Mutating an antibody Fv against a Nitrososphaerota protein

The target is the methionyl/leucyl tRNA synthetase domain-containing protein from Nitrososphaerota.

Target sequence (residues written without a prefix): MRTPNISCKIEITSSINPSEDPQKIETAILNIFPSAKIKIDNFSITSNSKDLNLLEKIYDVIHLNQSQKIYQRQLEKNLDNDSTWFYLNKQAALVGTVVLCEEADESPLGPIKVVLTSPNIDSILDWLILPN

Starting Fv (heavy chain H: and light chain L:, each numbered sequentially): VH: QVQLVQSGGGVVQPRRSLRLSCAASGFTLGENNMHWVRQAPGKGLEWVAVIFGYIGATYYADSVKGRFTVSRDNSKNTLYLQMNSLRAEDTSVYYCARLPKNQRKRSPNKPPSFTWGQGTLVTVSS VL: QPVLTQPPSASGSPGQRVTISCSGSSSDFEDYYINWYQQLPGTAPKLLIYSNDKRPSGVPDRFSGSKSGTSASLAISGLQSEDEAVYYCAASEGILQKSVVFGGGTKLTVL

The two are predicted to dock like this:
């Protein structure tokens, strides 16, 4: 995976429901985003980064599984100004599996939300989605 | 102020090579997707190739794949089309262009970026 | 990639409204965005409509685009003699433009 020299903010969030173990949610996020720096509060787990290498597993899943069209649809649907976002299944992430959700309720107890923000967001999407 | 100025066309024999140039001003070429589009005399427009901004990925129409190569020199803000193994059916006016990005939103928050060069005639004949 | 089919010609009188159709060959046409270009003789194409129905700055509002199902349309109201040109639809998928397909063009005659 080769990253473009483009400024991009990556925001990862997940809610913490009363029945959930925050450390399991942290594990789910770190399974997909190993270099994420985690912040835990009473109701949510968050991570912020400007390092596109954080997206390596997402990039690999998109290109190895040839799932560009599914990701393209979600990223395009959610594109607003300089930002877009997508959902990942939290339960699948706990076992290290990247599963894209179209809607939040497709992930039991809520999804992992990944927000990408860049003044050159179109070029970030080109990089993430275009086949090699 | 935004302009694409093309050069390098002419008459060339079949199976020979030619390189077209497209100099950009008023914007940074390497940050934009740049396209080549051709038009045979009296015919319609045919898309030829693209080079993507930043990452430099290239894609080609099936009719030219393996024979044509898009490249750029960002220090000269110039786009190139290397055309090898030329055929009579490659005879066309060649345009370089910046095509507008697709937008889903009803009211776009940025004006689209689009620019066409003036065109360069390439004639492949004996 | 879809094959785009346009009528080879269209005509109208000054002041009238004309529409030019662009039909896709496949069910995935709904995934594609349609641009419209005007080409006057001896000149480069000029963008009239992008992303199905959006008009760039400097294009009069008498030009409009729409897309429904497997078909797209360019409408020109208040037809003027300078509108006599060839009109092309073009399709690309989503926000990525790794390939573009042009229709065959429609020659509009104003009379």

Every structure and outcome here is a computed prediction, with no lab measurement behind it.

1. Q: L:Gly94, in CDR-L3, grazes the target's Gln72 and Glu76. Is L:Gly94His a gain or a loss for binding? A: A predicted loss, so the starting design remains the incumbent. The histidine finds no steady partner, and although H:Arg104 now rests against Asp122, H:Tyr54 loses its hydrogen bond and packing with Asn120. Glycine may allow a loop shape that histidine disturbs.

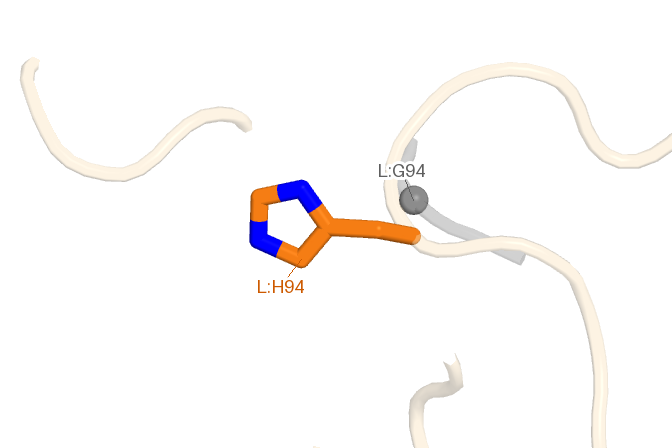
L:Gly94His is shown with the old binder laid onto the new pose, the old side chain gray and the new one orange; target residues, blue in close-ups, are here too distant to draw. Here and below, any dashes link polar atoms that lie close in one sampled model; the text counts only contacts that most of the models share.

2. Q: In CDR-H3, H:Arg104 lies against Glu76 and hydrogen-bonds to its backbone, while H:Asn109 has no steady contact. How does H:Arg104Trp/H:Asn109His affect the favourability of binding? A: It is predicted to go down, and the incumbent stays. The tryptophan touches Gln72, Leu75, Glu76, Leu79, Asp122, Leu125 and Ile129 and hydrogen-bonds to Asp126, while the histidine stays free. Packing is lost between H:Tyr54 and Asn120 and between L:Lys98 and Leu130, so accommodating the large ring may cost more than it returns.

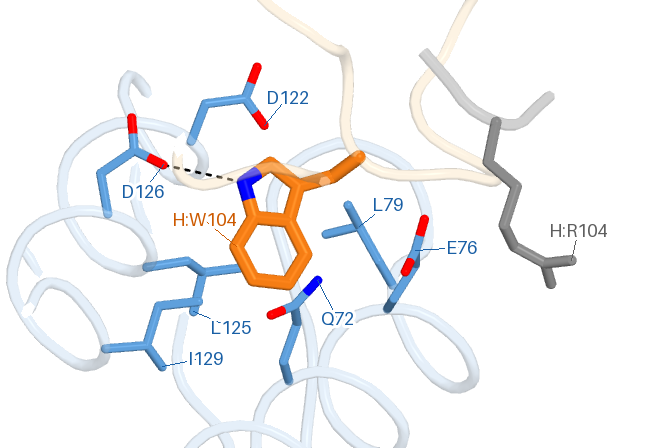
H:Arg104Trp is shown among Gln72, Glu76, Leu79, Asp122, Leu125, Asp126 and Ile129, with the old binder laid onto the new pose.

3. Q: H:Lys101, in CDR-H3, sits against Asp122 and forms a salt bridge with Asp126. Does H:Lys101Arg strengthen, weaken or preserve binding? A: It strengthens predicted binding, and this variant becomes the incumbent. Arginine keeps the same partners, so the contacts alone do not explain the gain. Its broad guanidinium group may fit these acidic helix residues better than lysine's amine does.

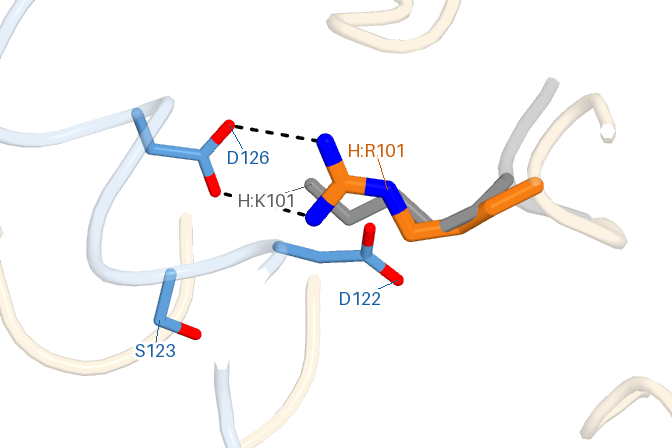
H:Lys101Arg is shown with Asp122, Ser123 and Asp126.

4. Q: H:Asn33, in CDR-H1, brushes Asp126, and H:Arg104 now only grazes Glu76 and Lys77. Would you call H:Asn33Tyr/H:Arg104Asn a gain or a loss? A: A large predicted loss, and both mutations are dropped. The Fv cannot be placed reliably on the target, so there are no contacts to explain the result, and neither mutation can be singled out.

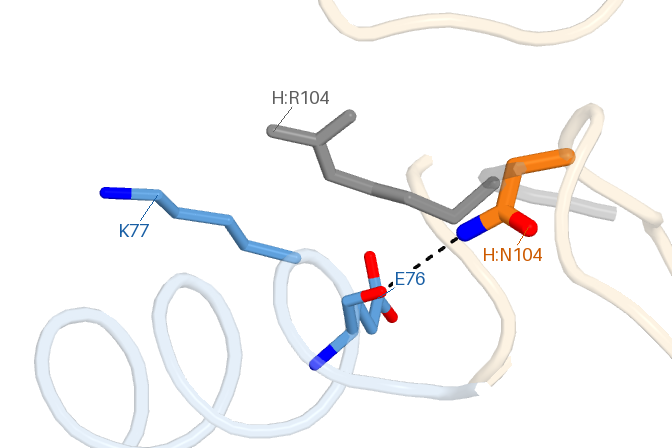
H:Arg104Asn is shown with Glu76 and Lys77.

5. Q: H:Glu31, in CDR-H1, just reaches Ser123, while H:Arg101 engages Asp122 and Asp126. What does H:Glu31Gln/H:Arg101Asn do to the favourability of binding? A: It falls steeply in the prediction, and the incumbent stands. Neither new residue holds a contact. L:Ile95 loses its hydrogen bond to Glu76 and L:Leu96 leaves Gln72 and Asp126, though L:Ile95 picks up Gln72 and H:Tyr59 bonds to the Pro131 backbone. Losing the positive charge beside Asp126 is the likeliest cause.

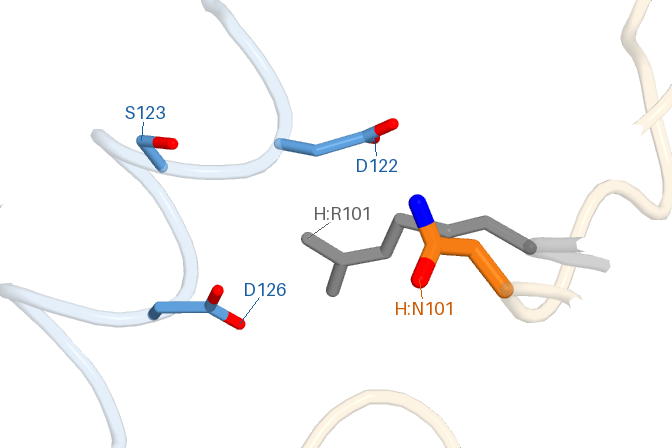
H:Arg101Asn is shown with Asp122, Ser123 and Asp126.

6. Q: H:Arg101 pairs with Asp126, while L:Ile95, in CDR-L3, touches Glu76 and Leu125 and hydrogen-bonds to Glu76 through its own backbone. What is your estimate for H:Arg101Ser/L:Ile95Thr? A: Weaker modelled binding, so the pair is discarded. Serine makes no steady contact, threonine only skims Gln72, and the pose shifts. H:Ile55 reaches Pro4, H:Tyr59 bonds to the Pro131 backbone and H:Arg104 pairs with Glu76, but L:Leu96 leaves Asp126. The new contacts apparently cannot replace those surrendered.

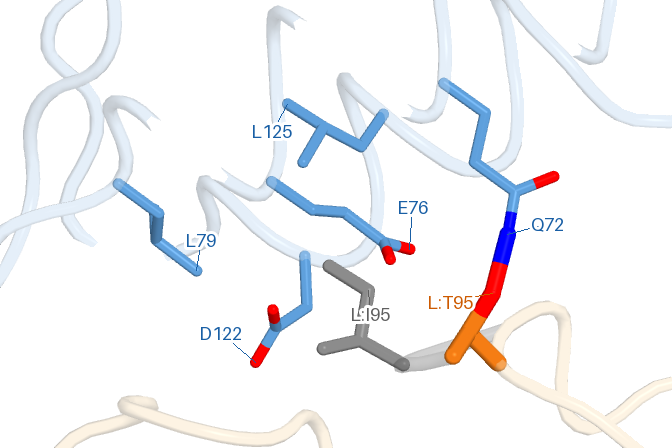
L:Ile95Thr is shown with Gln72, Glu76, Leu79, Asp122 and Leu125.

7. Q: H:Arg101 contacts Asp122 and Asp126, while H:Lys105, in the same loop, has no lasting partner. Is H:Arg101Lys/H:Lys105Val a gain or a loss? A: A computed loss, leaving the incumbent in place. Lysine retains both aspartate contacts, valine makes none, and L:Tyr33 gains packing and a hydrogen bond with Glu76. Undoing step 3 plausibly explains the decline, although valine may contribute.

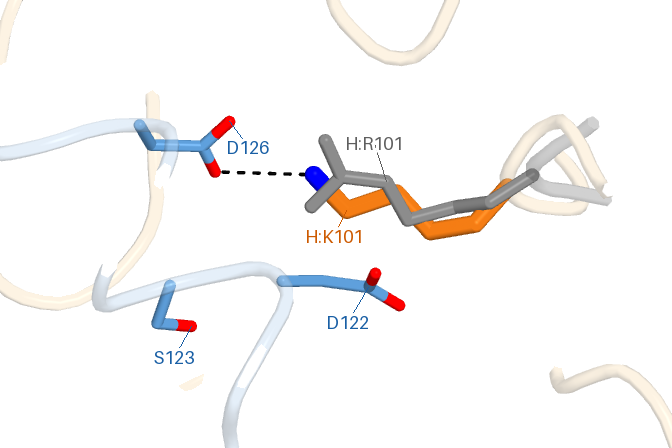
H:Arg101Lys is shown with Asp122, Ser123 and Asp126.

8. Q: H:Ala57, in CDR-H2, makes no steady contact, and H:Arg104 brushes Glu76 and Lys77. How does the favourability of binding respond to H:Ala57Lys/H:Arg104Lys? A: It is predicted to rise, and both mutations join the incumbent. H:Lys57 hydrogen-bonds to Asn132 and the backbones of Leu130 and Pro131, and H:Tyr59 also bonds to the Pro131 backbone. H:Lys104 merely grazes Lys77. A long hydrogen-bond donor reaching the target's C-terminal tail probably helps, though its effect is not isolated.

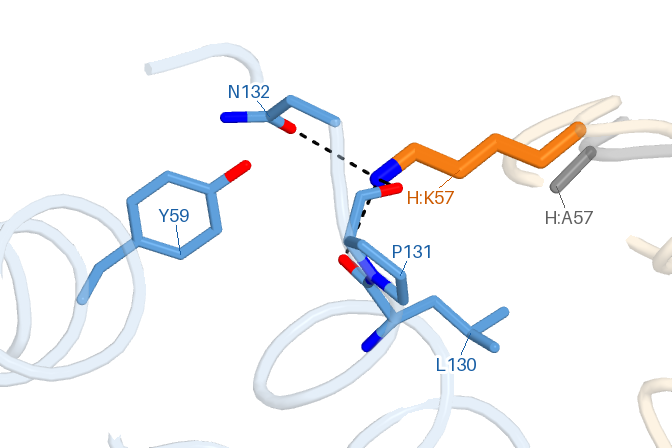
H:Ala57Lys is shown with the target's Tyr59, Leu130, Pro131 and Asn132.

9. Q: H:Tyr54, in CDR-H2, rests on Ile6 and Ser123 and hydrogen-bonds to Asn120. Does H:Tyr54Gly strengthen, weaken or preserve binding? A: It greatly weakens predicted binding and is not kept. Glycine holds none of these contacts, and H:Ile55 comes away from Asp126. Tyrosine's ring and hydroxyl seem suited to this mixed hydrophobic and polar patch, and glycine may also loosen the loop.

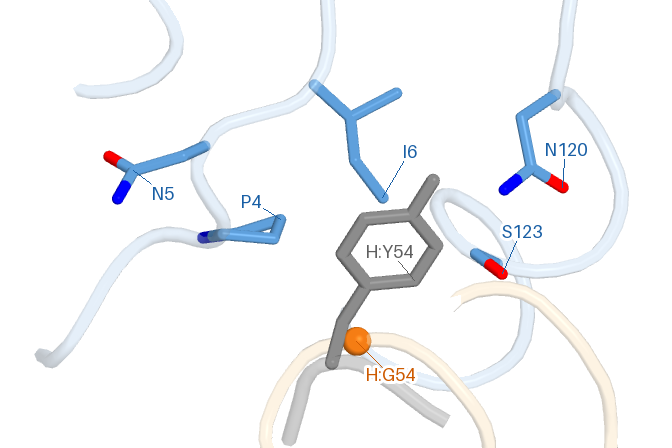
H:Tyr54Gly is shown with Pro4, Asn5, Ile6, Asn120 and Ser123.

10. Q: H:Tyr59, in CDR-H2, lies on Leu130 and hydrogen-bonds to the Pro131 backbone. Is H:Tyr59Ile a gain or a loss, in your view? A: About a wash in the prediction, so tyrosine stays. Isoleucine scarcely reaches Leu130, H:Lys57 loses its bonds to Leu130 and Asn132, and L:Ile95 leaves Leu125, while H:Ile55 gains Pro4. The lost contacts may be minor or offset by the new one.

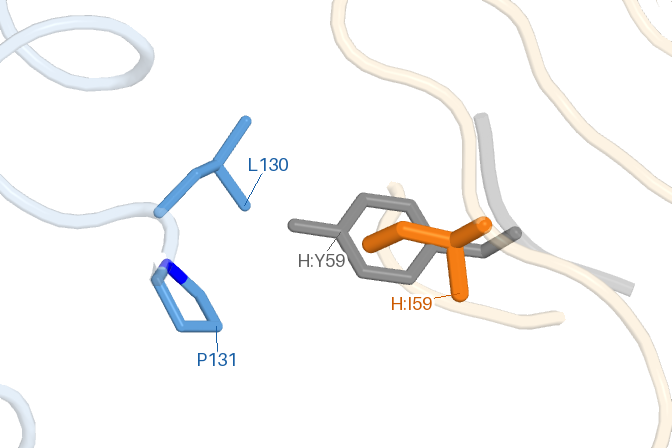
H:Tyr59Ile is shown with Leu130 and Pro131.

11. Q: Neither H:Gly56 in CDR-H2 nor H:Gln103 in CDR-H3 consistently touches the target. How does H:Gly56Asp/H:Gln103Arg affect the favourability of binding? A: It goes up, as computed, and both are carried forward. H:Arg103 lies against Leu79 and forms a salt bridge with Asp122, while H:Asp56 stays free. L:Asp31 gains a salt bridge with Lys69, and H:Lys57 loses its bond to Asn132. Arginine's long stem and charged tip suit a leucine beside an aspartate, which may explain the pair's gain.

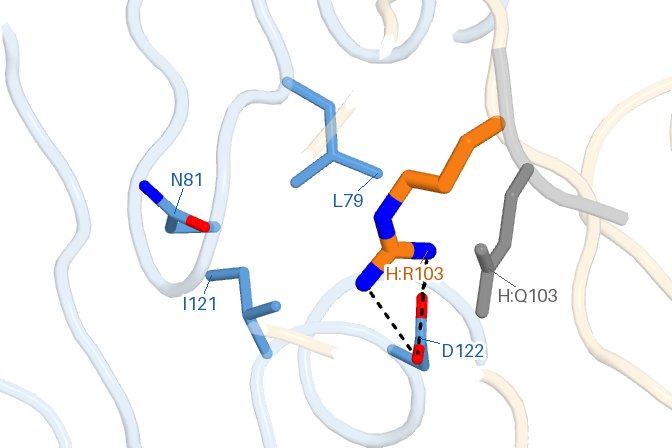
H:Gln103Arg is shown with Leu79, Asn81, Ile121 and Asp122.

12. Q: In CDR-L1, L:Asp31 forms salt bridges with Lys69 and Arg73, and L:Tyr33 skims Glu76. What is your best estimate for L:Asp31Glu/L:Tyr33His? A: Predicted binding is roughly preserved, and the incumbent is retained. Glutamate pairs only with Lys69, histidine still skims Glu76, and L:Ile95 adds contact with Asp122. The Arg73 bridge appears dispensable.

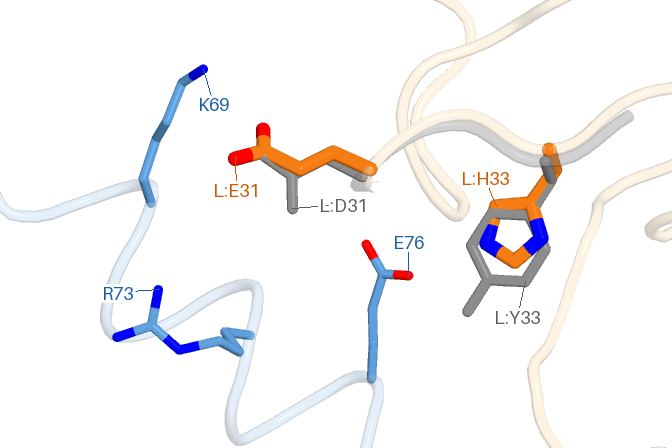
L:Asp31Glu/L:Tyr33His is shown with Lys69, Arg73 and Glu76.

13. Q: H:Phe52, in CDR-H2, rests against Asp126 and Leu130, while H:Arg101 engages Asp122 and Asp126. Is H:Phe52Trp/H:Arg101Lys a gain or a loss? A: A large predicted loss, and neither mutation is kept. Both new residues retain the old partners, but H:Tyr59 leaves Leu130 and L:Asp31 loses Arg73. Step 3 suggests that lysine accounts for some of the drop, and the bulkier tryptophan may add crowding around Leu130.

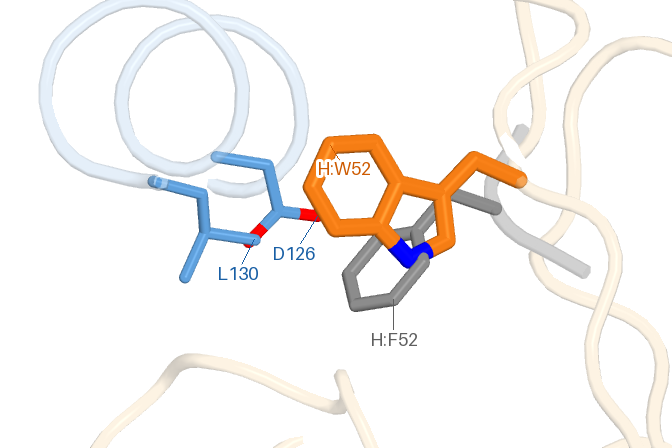
H:Phe52Trp is shown with Asp126 and Leu130.

14. Q: L:Asp31 pairs with both Lys69 and Arg73. How is the favourability of binding affected by L:Asp31Gln? A: It is predicted to be about unchanged, so aspartate remains. Neutral glutamine holds no steady contact, which suggests that these salt bridges add little, perhaps because water competes well for the charges.

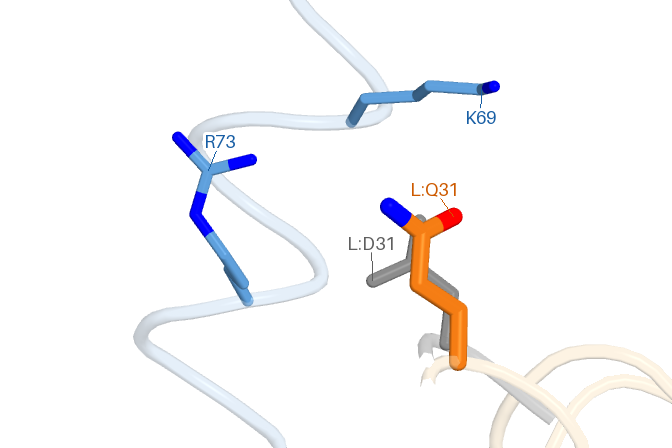
L:Asp31Gln is shown with Lys69 and Arg73.

15. Q: L:Ile95 now touches Glu76, Leu79 and Leu125, with its backbone hydrogen-bonded to Glu76. Does L:Ile95Gln strengthen, weaken or preserve binding? A: It roughly preserves modelled binding, and isoleucine stays. Glutamine keeps both Glu76 interactions but loses the leucines, so that hydrophobic packing seems not to be essential.

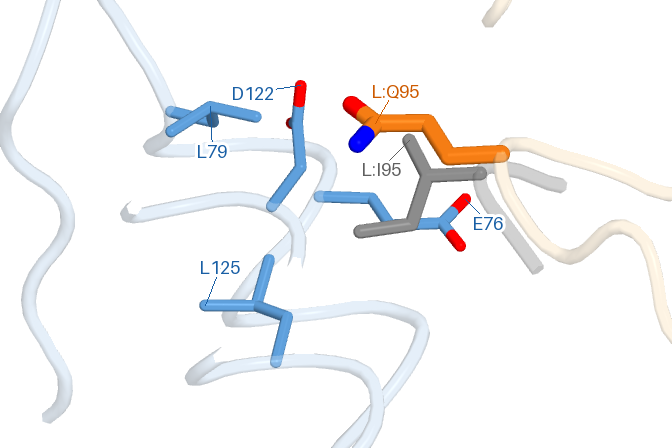
L:Ile95Gln is shown with Glu76, Leu79, Asp122 and Leu125.

The best design is the incumbent from step 11, carrying H:Gly56Asp/H:Ala57Lys/H:Lys101Arg/H:Gln103Arg/H:Arg104Lys. Its interface is modelled with confidence, and it is predicted to bind far better than the start.

Final sequence: VH: QVQLVQSGGGVVQPRRSLRLSCAASGFTLGENNMHWVRQAPGKGLEWVAVIFGYIDKTYYADSVKGRFTVSRDNSKNTLYLQMNSLRAEDTSVYYCARLPRNRKKRSPNKPPSFTWGQGTLVTVSS VL: QPVLTQPPSASGSPGQRVTISCSGSSSDFEDYYINWYQQLPGTAPKLLIYSNDKRPSGVPDRFSGSKSGTSASLAISGLQSEDEAVYYCAASEGILQKSVVFGGGTKLTVL

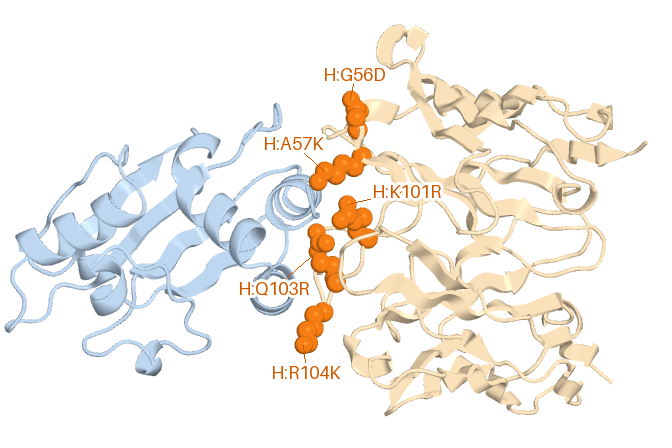
The final complex is shown with the target pale blue, the binder pale orange and the side chains that differ from the start as orange spheres.

Against this target, the predictions favour positive charge facing Asp122 and Asp126. Arginine at H:101 has the clearest support, outperforming even lysine as a lone mutation. Arginine at H:103, spanning Leu79 and Asp122, and lysine at H:57, donating hydrogen bonds to the C-terminal tail, also look useful, although each arrives with a second mutation.

They also favour keeping tyrosine at H:54 against Ile6, Asn120 and Ser123. H:Phe52, H:Ile55 and L:Leu96 supply hydrophobic packing along the stretch from Asp126 to Leu130, though none is tested alone. There is more latitude at H:59, L:31, L:33 and L:95, each of which accepts a substitution with little predicted change.

The predictions argue against removing the H:54 side chain, replacing H:Arg101 with lysine or a short neutral residue, and putting histidine in place of L:Gly94. Larger aromatic rings at H:33, H:52 and H:104 appear only in losing pairs and deserve caution, even where they add contacts.